User: Which surface of the DUF7716 domain-containing protein from Pseudomonadota does this nanobody cover?

Target: MQIVKKEKIKLSDFIVFVKNNIKIVKEDFCLYCENSDEPLSQDTWCYVDEYPTGDDNGNDVFSDFVVNNDLELLYYGEQFTDVINNVLMQEDEPDIYIIIEALNYYMENDDFLDFDK

Starting nanobody: DVQLVESGGGLVQAGGSLRLSCAASGFKFKRYAMYWGRQAPGKGREWVSGINYKGKKTAYASSVKGRFTISRDNAKNTLYLQMNNLKPEDTALYYCAKDVRIGRRLTDGLDGLYWGQGTQVTVSS

The two are predicted to dock like this:
């Protein structure tokens, strides 16, 4: 199953795709959205596109699609997959809500959600 | 173009306070971790403090912890450093810095940062 770039996809559907293919999915994608100020939810709409390139100072340079549609970088693919992998290391059968909670936690805290409390 | 413009430096007596500001433009400020660094005469650049993009996590060099407070105002695209109980050892050119990528854990190093031009802080005995 190939990731369809530059098309709207529900975050929940994309999470399920990545989770079910976690051992083979390439991390060479990024998630983008129209408004990164809102917490992620099962109803969040996003786009999958390529990693940005870098300028001479190492700052991200986004694709024409991202710029022309005024999209905001939500997750680098490496970080997105790392969060899902971290959840799977703690729970055998995580539901979508705990995965979304973990994604929101990472965005807020720059750290992985620890279920052992 | 990414721009970071520091201000608020000056001459202050030991024990005094200063507040530095860094006006940011040319990028979505609210998405990036931000940092302060400094360079004292005859020394290399030193990491001072960092703050994550939401402002919920902060970190400080041991030499300034408890005296300096980093903060940010994402609505004004501005980073701040409140410096209290200043010592002559704090004399340096102070730089604002932007992480070059979003969503990274706060670093306590100098790599992967884009630096402003700096503002001079001089603490007299």

Advisor: It covers the target's strands at G58 to D60 and E72 to Y76, helical residues Q79 and Y106 to N109, and nearby loops. The surface mixes acidic side chains with hydrophobic and aromatic ones. Numbering runs sequentially along each chain, rather than by an antibody scheme. Every structure and outcome here is computed, and none is measured in a lab.

User: What does R to V at position 101, in CDR3, do?

Advisor: Binder R101 rests against target Y76. With valine, the design ranks lower than the start, which remains the running best. No reliable pose is predicted, so contacts cannot explain the drop.

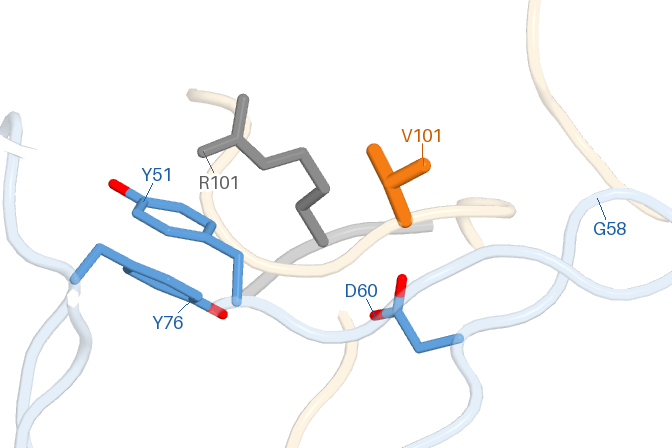
R to V at position 101, with the old side chain gray, the new one orange, and target G58, D60 and Y76 blue. The close-ups each come from a single predicted structure, whose polar contacts are dashed; the text goes by what most predictions agree on, which may be fewer bonds.

User: And I to A at position 102?

Advisor: Binder I102 lies against target L73 and Y76, and its backbone hydrogen-bonds to Y76. Predicted affinity increases greatly, making this the running best, on which subsequent substitutions build. Alanine keeps the L73 contact and the Y76 bond, and the backbones of binder A102 and V100 now bond to target D60, although CDR2 loses some polar contacts. The smaller side chain probably lets CDR3 settle closer to the strands.

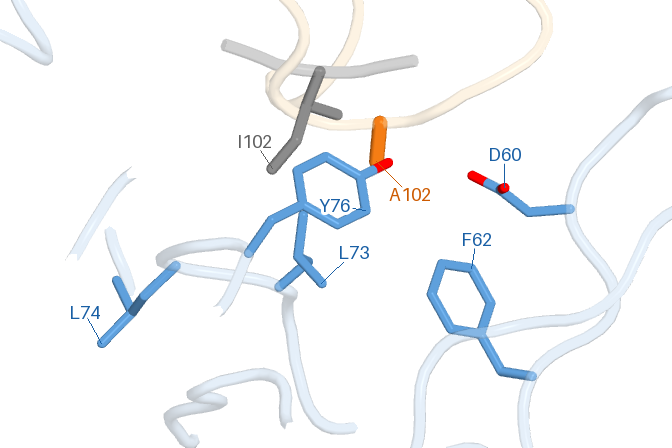
I to A at position 102, beside target D60, L73 and Y76.

User: What about V to L at position 100?

Advisor: Binder V100 touches target G58 and pairs backbone to backbone with D60. Leucine is predicted to bind worse than the running best. It reaches target G58 and N59, and binder V2 also meets N59, so added contact is not enough. The longer side chain may fit less comfortably.

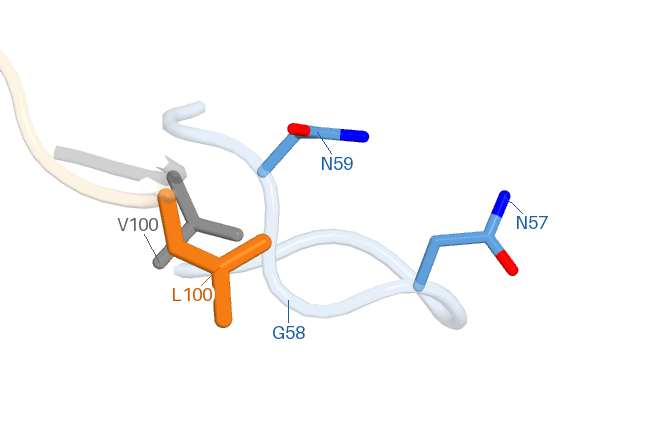
V to L at position 100, beside target N57, G58 and N59.

User: How does Y to T at position 114 fare?

Advisor: Binder Y114, at the end of CDR3, leans on target N57 and N59. This design ranks far lower. Threonine hydrogen-bonds to N59, which apparently cannot replace the broad face of the ring.

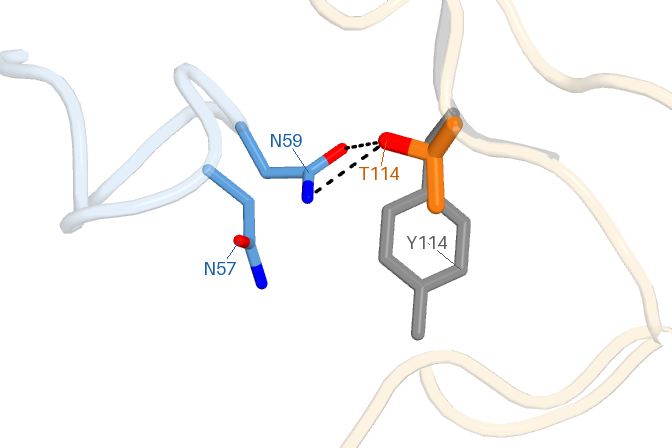
Y to T at position 114, beside target N57 and N59.

User: What happens with A to L at position 102?

Advisor: Binder A102 touches target L73, while its backbone bonds to D60 and Y76. Predicted affinity is much lower with leucine. The resulting pose is uncertain, but alanine's advantage over both leucine and isoleucine suggests that space is tight.

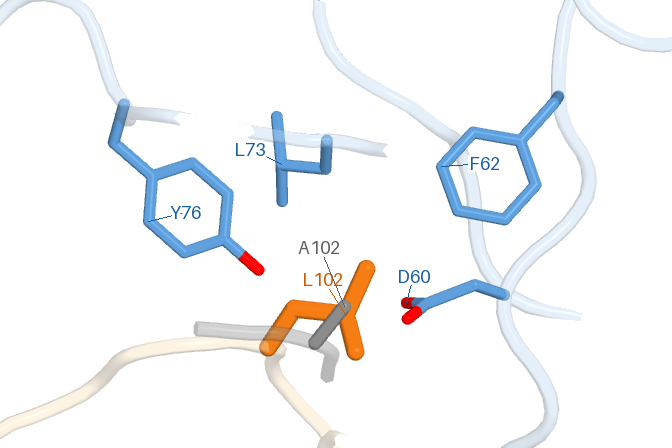
A to L at position 102, near target D60, F62, L73 and Y76.

User: And R to D at position 104?

Advisor: Binder R104, in CDR3, only grazes target Y76 and Q79. The substitution is computed to be strongly unfavorable, and it yields no dependable pose. Reversing a positive charge may cause repulsion from this acidic target, even where direct contact is light.

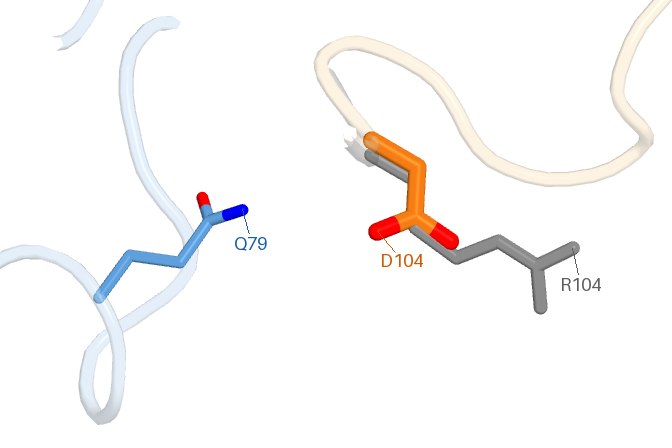
R to D at position 104, near target Q79.

User: What about A to P at position 102?

Advisor: The binder's alanine sits against target L73, with backbone bonds to D60 and Y76. Proline is predicted to bind far worse. Its contacts cannot be assigned with confidence, but proline has no backbone NH and restricts loop shape, either of which could disrupt that bonding.

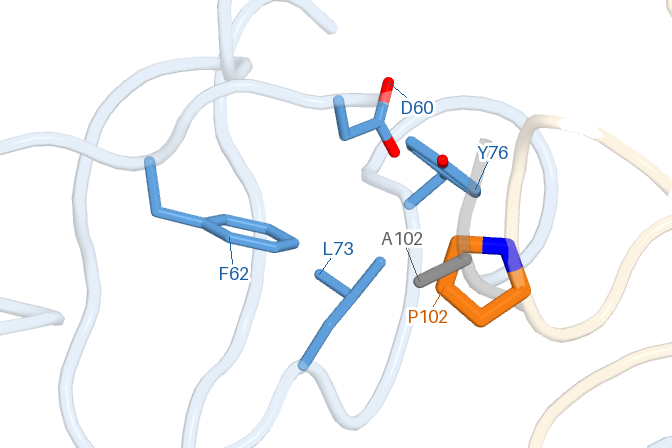
A to P at position 102, near target D60, F62, L73 and Y76.

User: And Y to Q at position 114?

Advisor: The binder's tyrosine covers target N57 and N59. With glutamine, predicted affinity decreases. Like threonine, it hydrogen-bonds to N59 but gives up the packing, again suggesting that the ring matters.

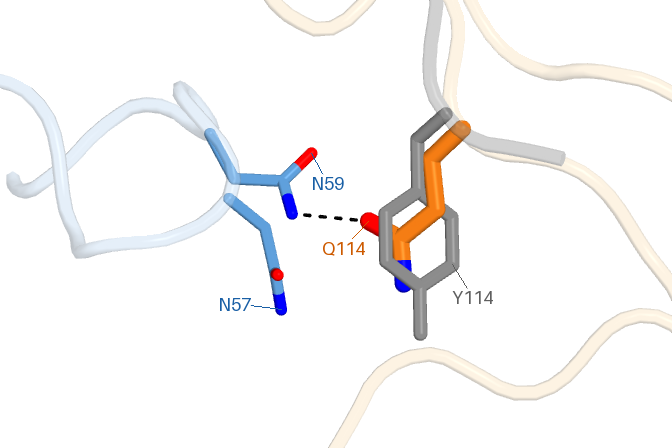
Y to Q at position 114, beside target N57 and N59.

User: What if K to N at position 28 accompanies N to D at position 52?

Advisor: In CDR1, K28 forms salt bridges with target D70 and E72. In CDR2, N52 hydrogen-bonds to target D110 and the backbone of E108. The pair ranks far lower, and the binder cannot be placed reliably. Removing a positive charge and adding a negative one near acids could both hurt, but their effects are not separated.

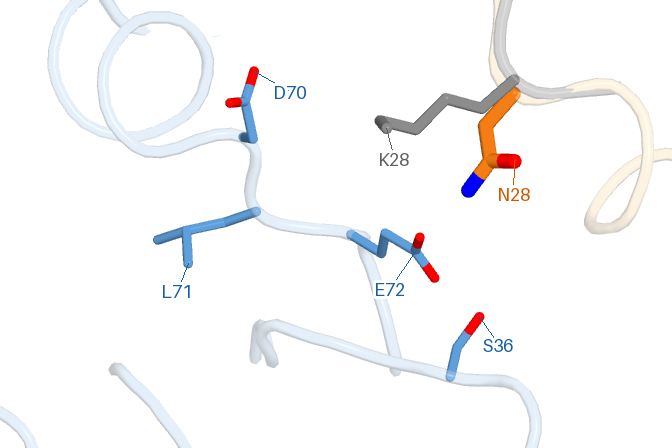
K to N at position 28, near target D70, L71 and E72.

User: How about G to D at position 103 with Y to H at position 114?

Advisor: Binder G103 bonds through its backbone to target Q79, while binder Y114 rests on target N57 and N59. Together the substitutions are computed to be unfavorable. Aspartate hydrogen-bonds to Q79 and histidine to N59, while binder R105 loses its bond to the target's D110 backbone. Lost packing at 114 may contribute, though neither change can be singled out.

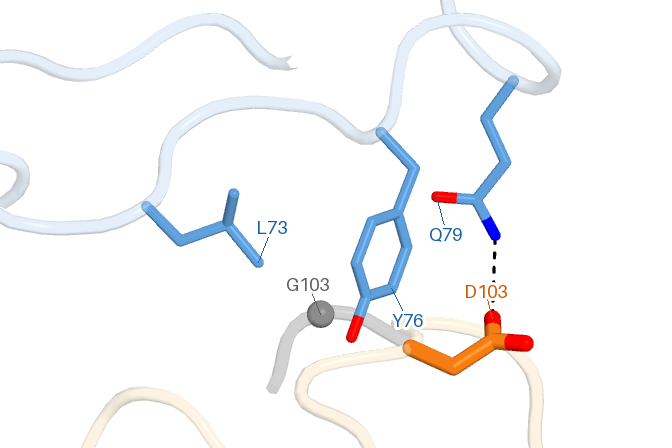
G to D at position 103, near target L73, Y76 and Q79.

User: What does R to F at position 101 do?

Advisor: In the running best, R101 just brushes target D60 and Y76. Predicted affinity decreases sharply. Phenylalanine lies against Y76, but binder Y32 loses its hydrogen bond to target D60, and binder K54 its contact with target M107. Given the valine result too, a long, positive side chain may suit this acidic neighborhood better than a hydrophobic one.

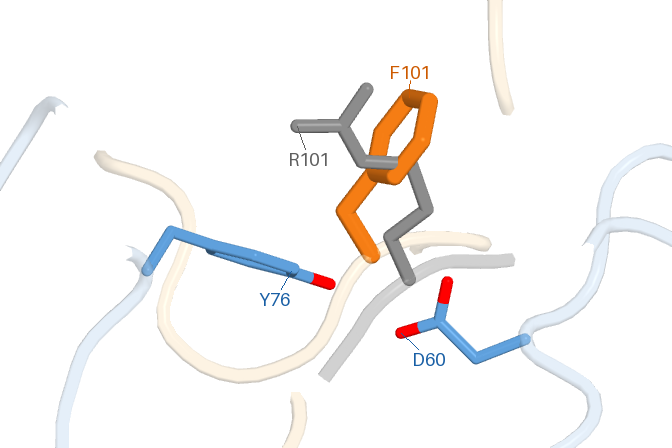
R to F at position 101, beside target D60 and Y76.

User: And K to N at position 57 with R to K at position 101?

Advisor: Binder K57, in CDR2, touches target D110, and binder R101 skims target D60 and Y76. This design is predicted to bind worse. The asparagine hydrogen-bonds to D110, and the new lysine forms a salt bridge with D60 and contacts Y76. However, bonds from binder Y32 to target D60 and from the binder's L106 backbone to target D110 disappear. Those losses may outweigh the gains, and either substitution could be responsible.

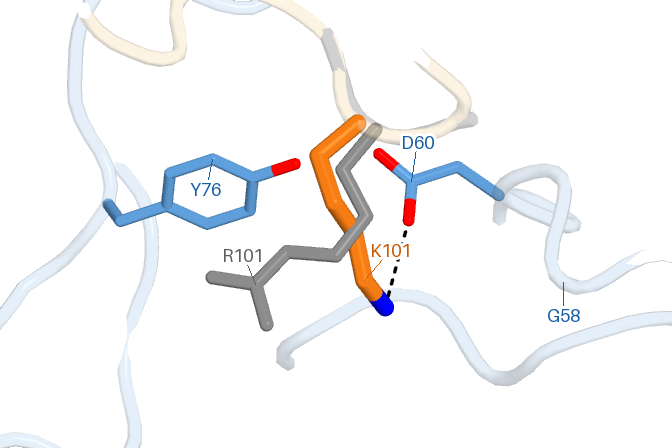
R to K at position 101, near target G58, D60 and Y76.

User: What about V to H at position 100?

Advisor: The binder's valine sits on target G58, its backbone bonded to that of D60. Histidine ranks far lower, with no trustworthy pose. As with leucine, a larger side chain may be hard to accommodate beside the backbone pairing.

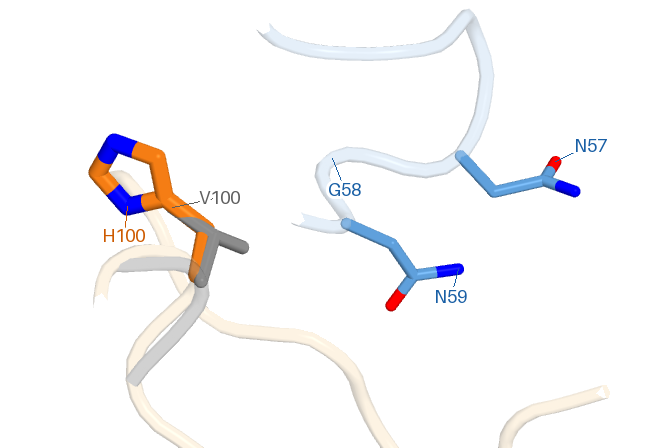
V to H at position 100, near target N57, G58 and N59.

User: How does R to M at position 31 fare?

Advisor: Binder R31, in CDR1, contacts target S36 and E72 and hydrogen-bonds to the backbone of L73. Predicted affinity is higher with methionine, which joins A102 in the running best. It nestles against target F62 and E72, and binder K30 gains packing against E72. Reaching the hydrophobic F62 ring plausibly makes up for the lost bond.

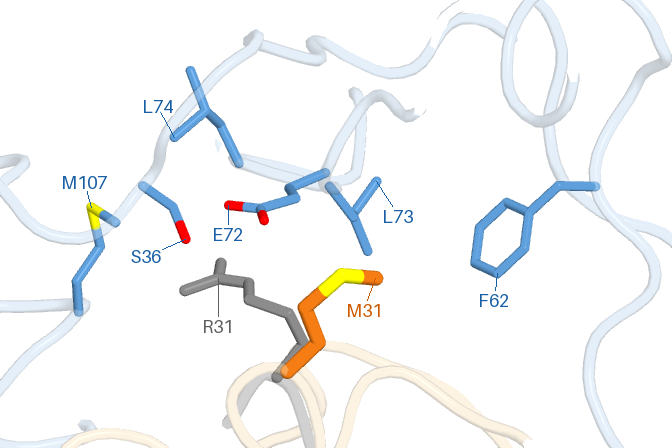
R to M at position 31, near target S36, F62, E72 and L73.

User: What about M to Q at position 31 with G to I at position 103?

Advisor: Binder M31 touches target F62 and E72, and the binder's G103 backbone bonds to target Q79. The combination ranks higher and becomes the running best. Glutamine contacts target E72 and L73 and bonds to the L73 backbone, while isoleucine spreads across target L73, Y75 and Y76. Binder K30 shifts its packing from target E72 to D37, binder A102 loses contact with L73, and binder K56 loses its salt bridge to target E108. Covering the hydrophobic patch and restoring a hydrogen bond may both help, but the credit cannot be divided.

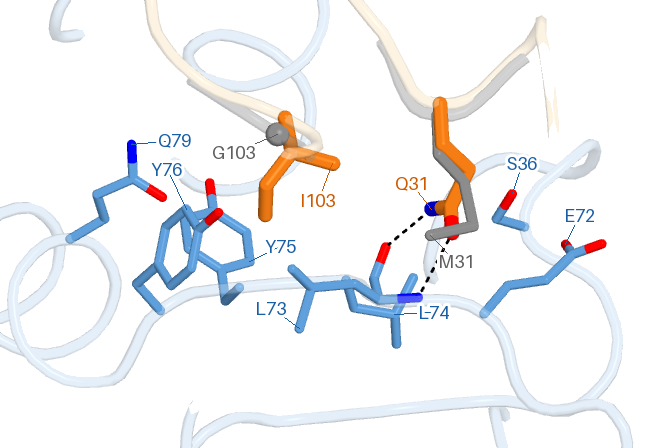
M to Q at position 31 and G to I at position 103, near target E72, L73, Y75 and Y76.

User: And Y to K at position 32?

Advisor: Binder Y32, in CDR1, lies against target D60 and hydrogen-bonds to it. Lysine is computed to be highly unfavorable, leaving the pose unresolved. An opposite charge alone seems unable to replace tyrosine's shape and well-placed hydroxyl.

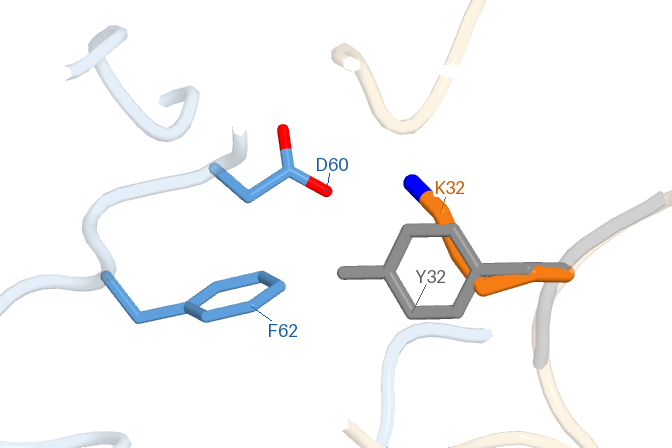
Y to K at position 32, laid onto the earlier design's pose, near target D60 and F62.

User: What happens with Y to E at position 32 plus I to R at position 103?

Advisor: Binder Y32 bonds to target D60, and binder I103 covers target L73, Y75 and Y76. Predicted affinity is far lower, and no convincing pose emerges. Glutamate could repel D60 and arginine could suit the hydrophobic patch poorly, but their individual effects are unknown.

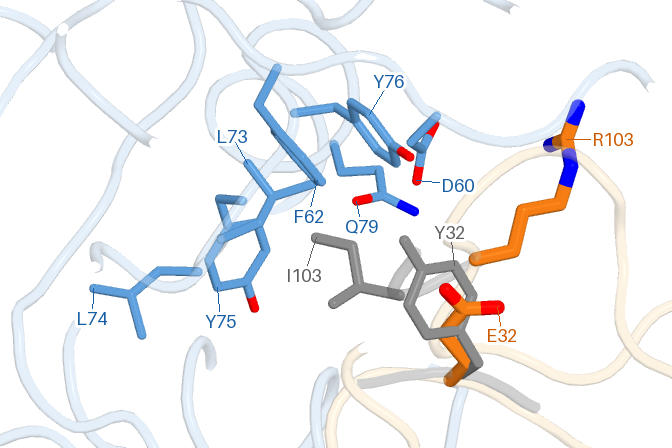
Y to E at position 32 and I to R at position 103, laid onto the earlier design's pose, near target D60, L73, Y75 and Y76.

User: And Y to F at both positions 53 and 114?

Advisor: Binder Y53, in CDR2, makes glancing contact with target L74 and M107, while binder Y114 rests on target N57 and N59. The design ranks about the same, so the running best stays. Binder F53 sits against M107, and F114 keeps the tyrosine's contacts. Elsewhere, binder K56 gains a bond to target N109, while binder K30 loses packing against target D37 and binder K54 its bond to the target's S36 backbone. Both hydroxyls seem dispensable, unless opposing effects cancel.

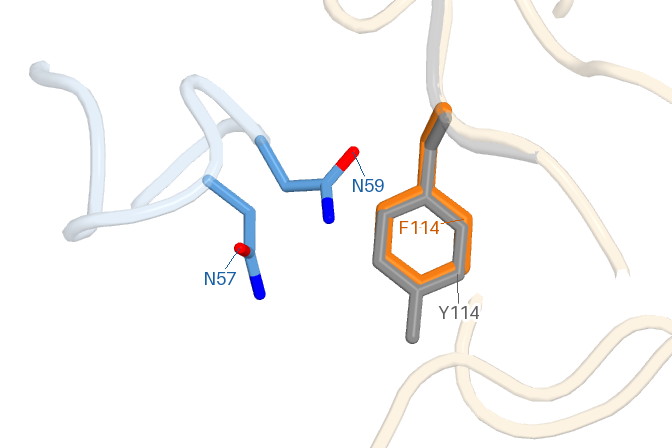
Y to F at position 114, beside target N57 and N59.

User: Which design ranks highest overall?

Advisor: It carries R to Q at position 31, I to A at position 102 and G to I at position 103. It is predicted to bind far better than the start, with a confidently modelled interface.

Its sequence: DVQLVESGGGLVQAGGSLRLSCAASGFKFKQYAMYWGRQAPGKGREWVSGINYKGKKTAYASSVKGRFTISRDNAKNTLYLQMNNLKPEDTALYYCAKDVRAIRRLTDGLDGLYWGQGTQVTVSS

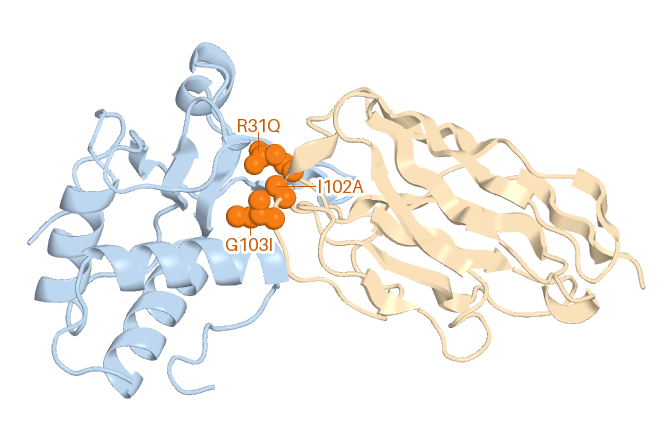
The whole complex, with the target pale blue, the binder pale orange, and the side chains that differ from the start as orange spheres.

User: What does this target want from a binder?

Advisor: The predictions favor a CDR3 whose backbone lies close enough to bond with target D60 and Y76. That goes with compact side chains on the binder: alanine at 102 and valine at 100. Isoleucine at 103, covering target L73, Y75 and Y76, is favored together with glutamine at 31, which bonds to the same strand. The binder's tyrosine at 32 engages target D60, and a tyrosine ring at 114, or apparently phenylalanine, suits target N57 and N59.

Around this core, the predictions favor keeping the binder's arginines at 101 and 104. Binder K28 and N52 also complement the target's acidic edges, though the evidence comes from a paired substitution. The changes to avoid are extra bulk at 100 or 102, proline at 102, hydrophobic replacements at 101, charged residues at 32, threonine or glutamine at 114, and probably new negative charges facing this acidic surface.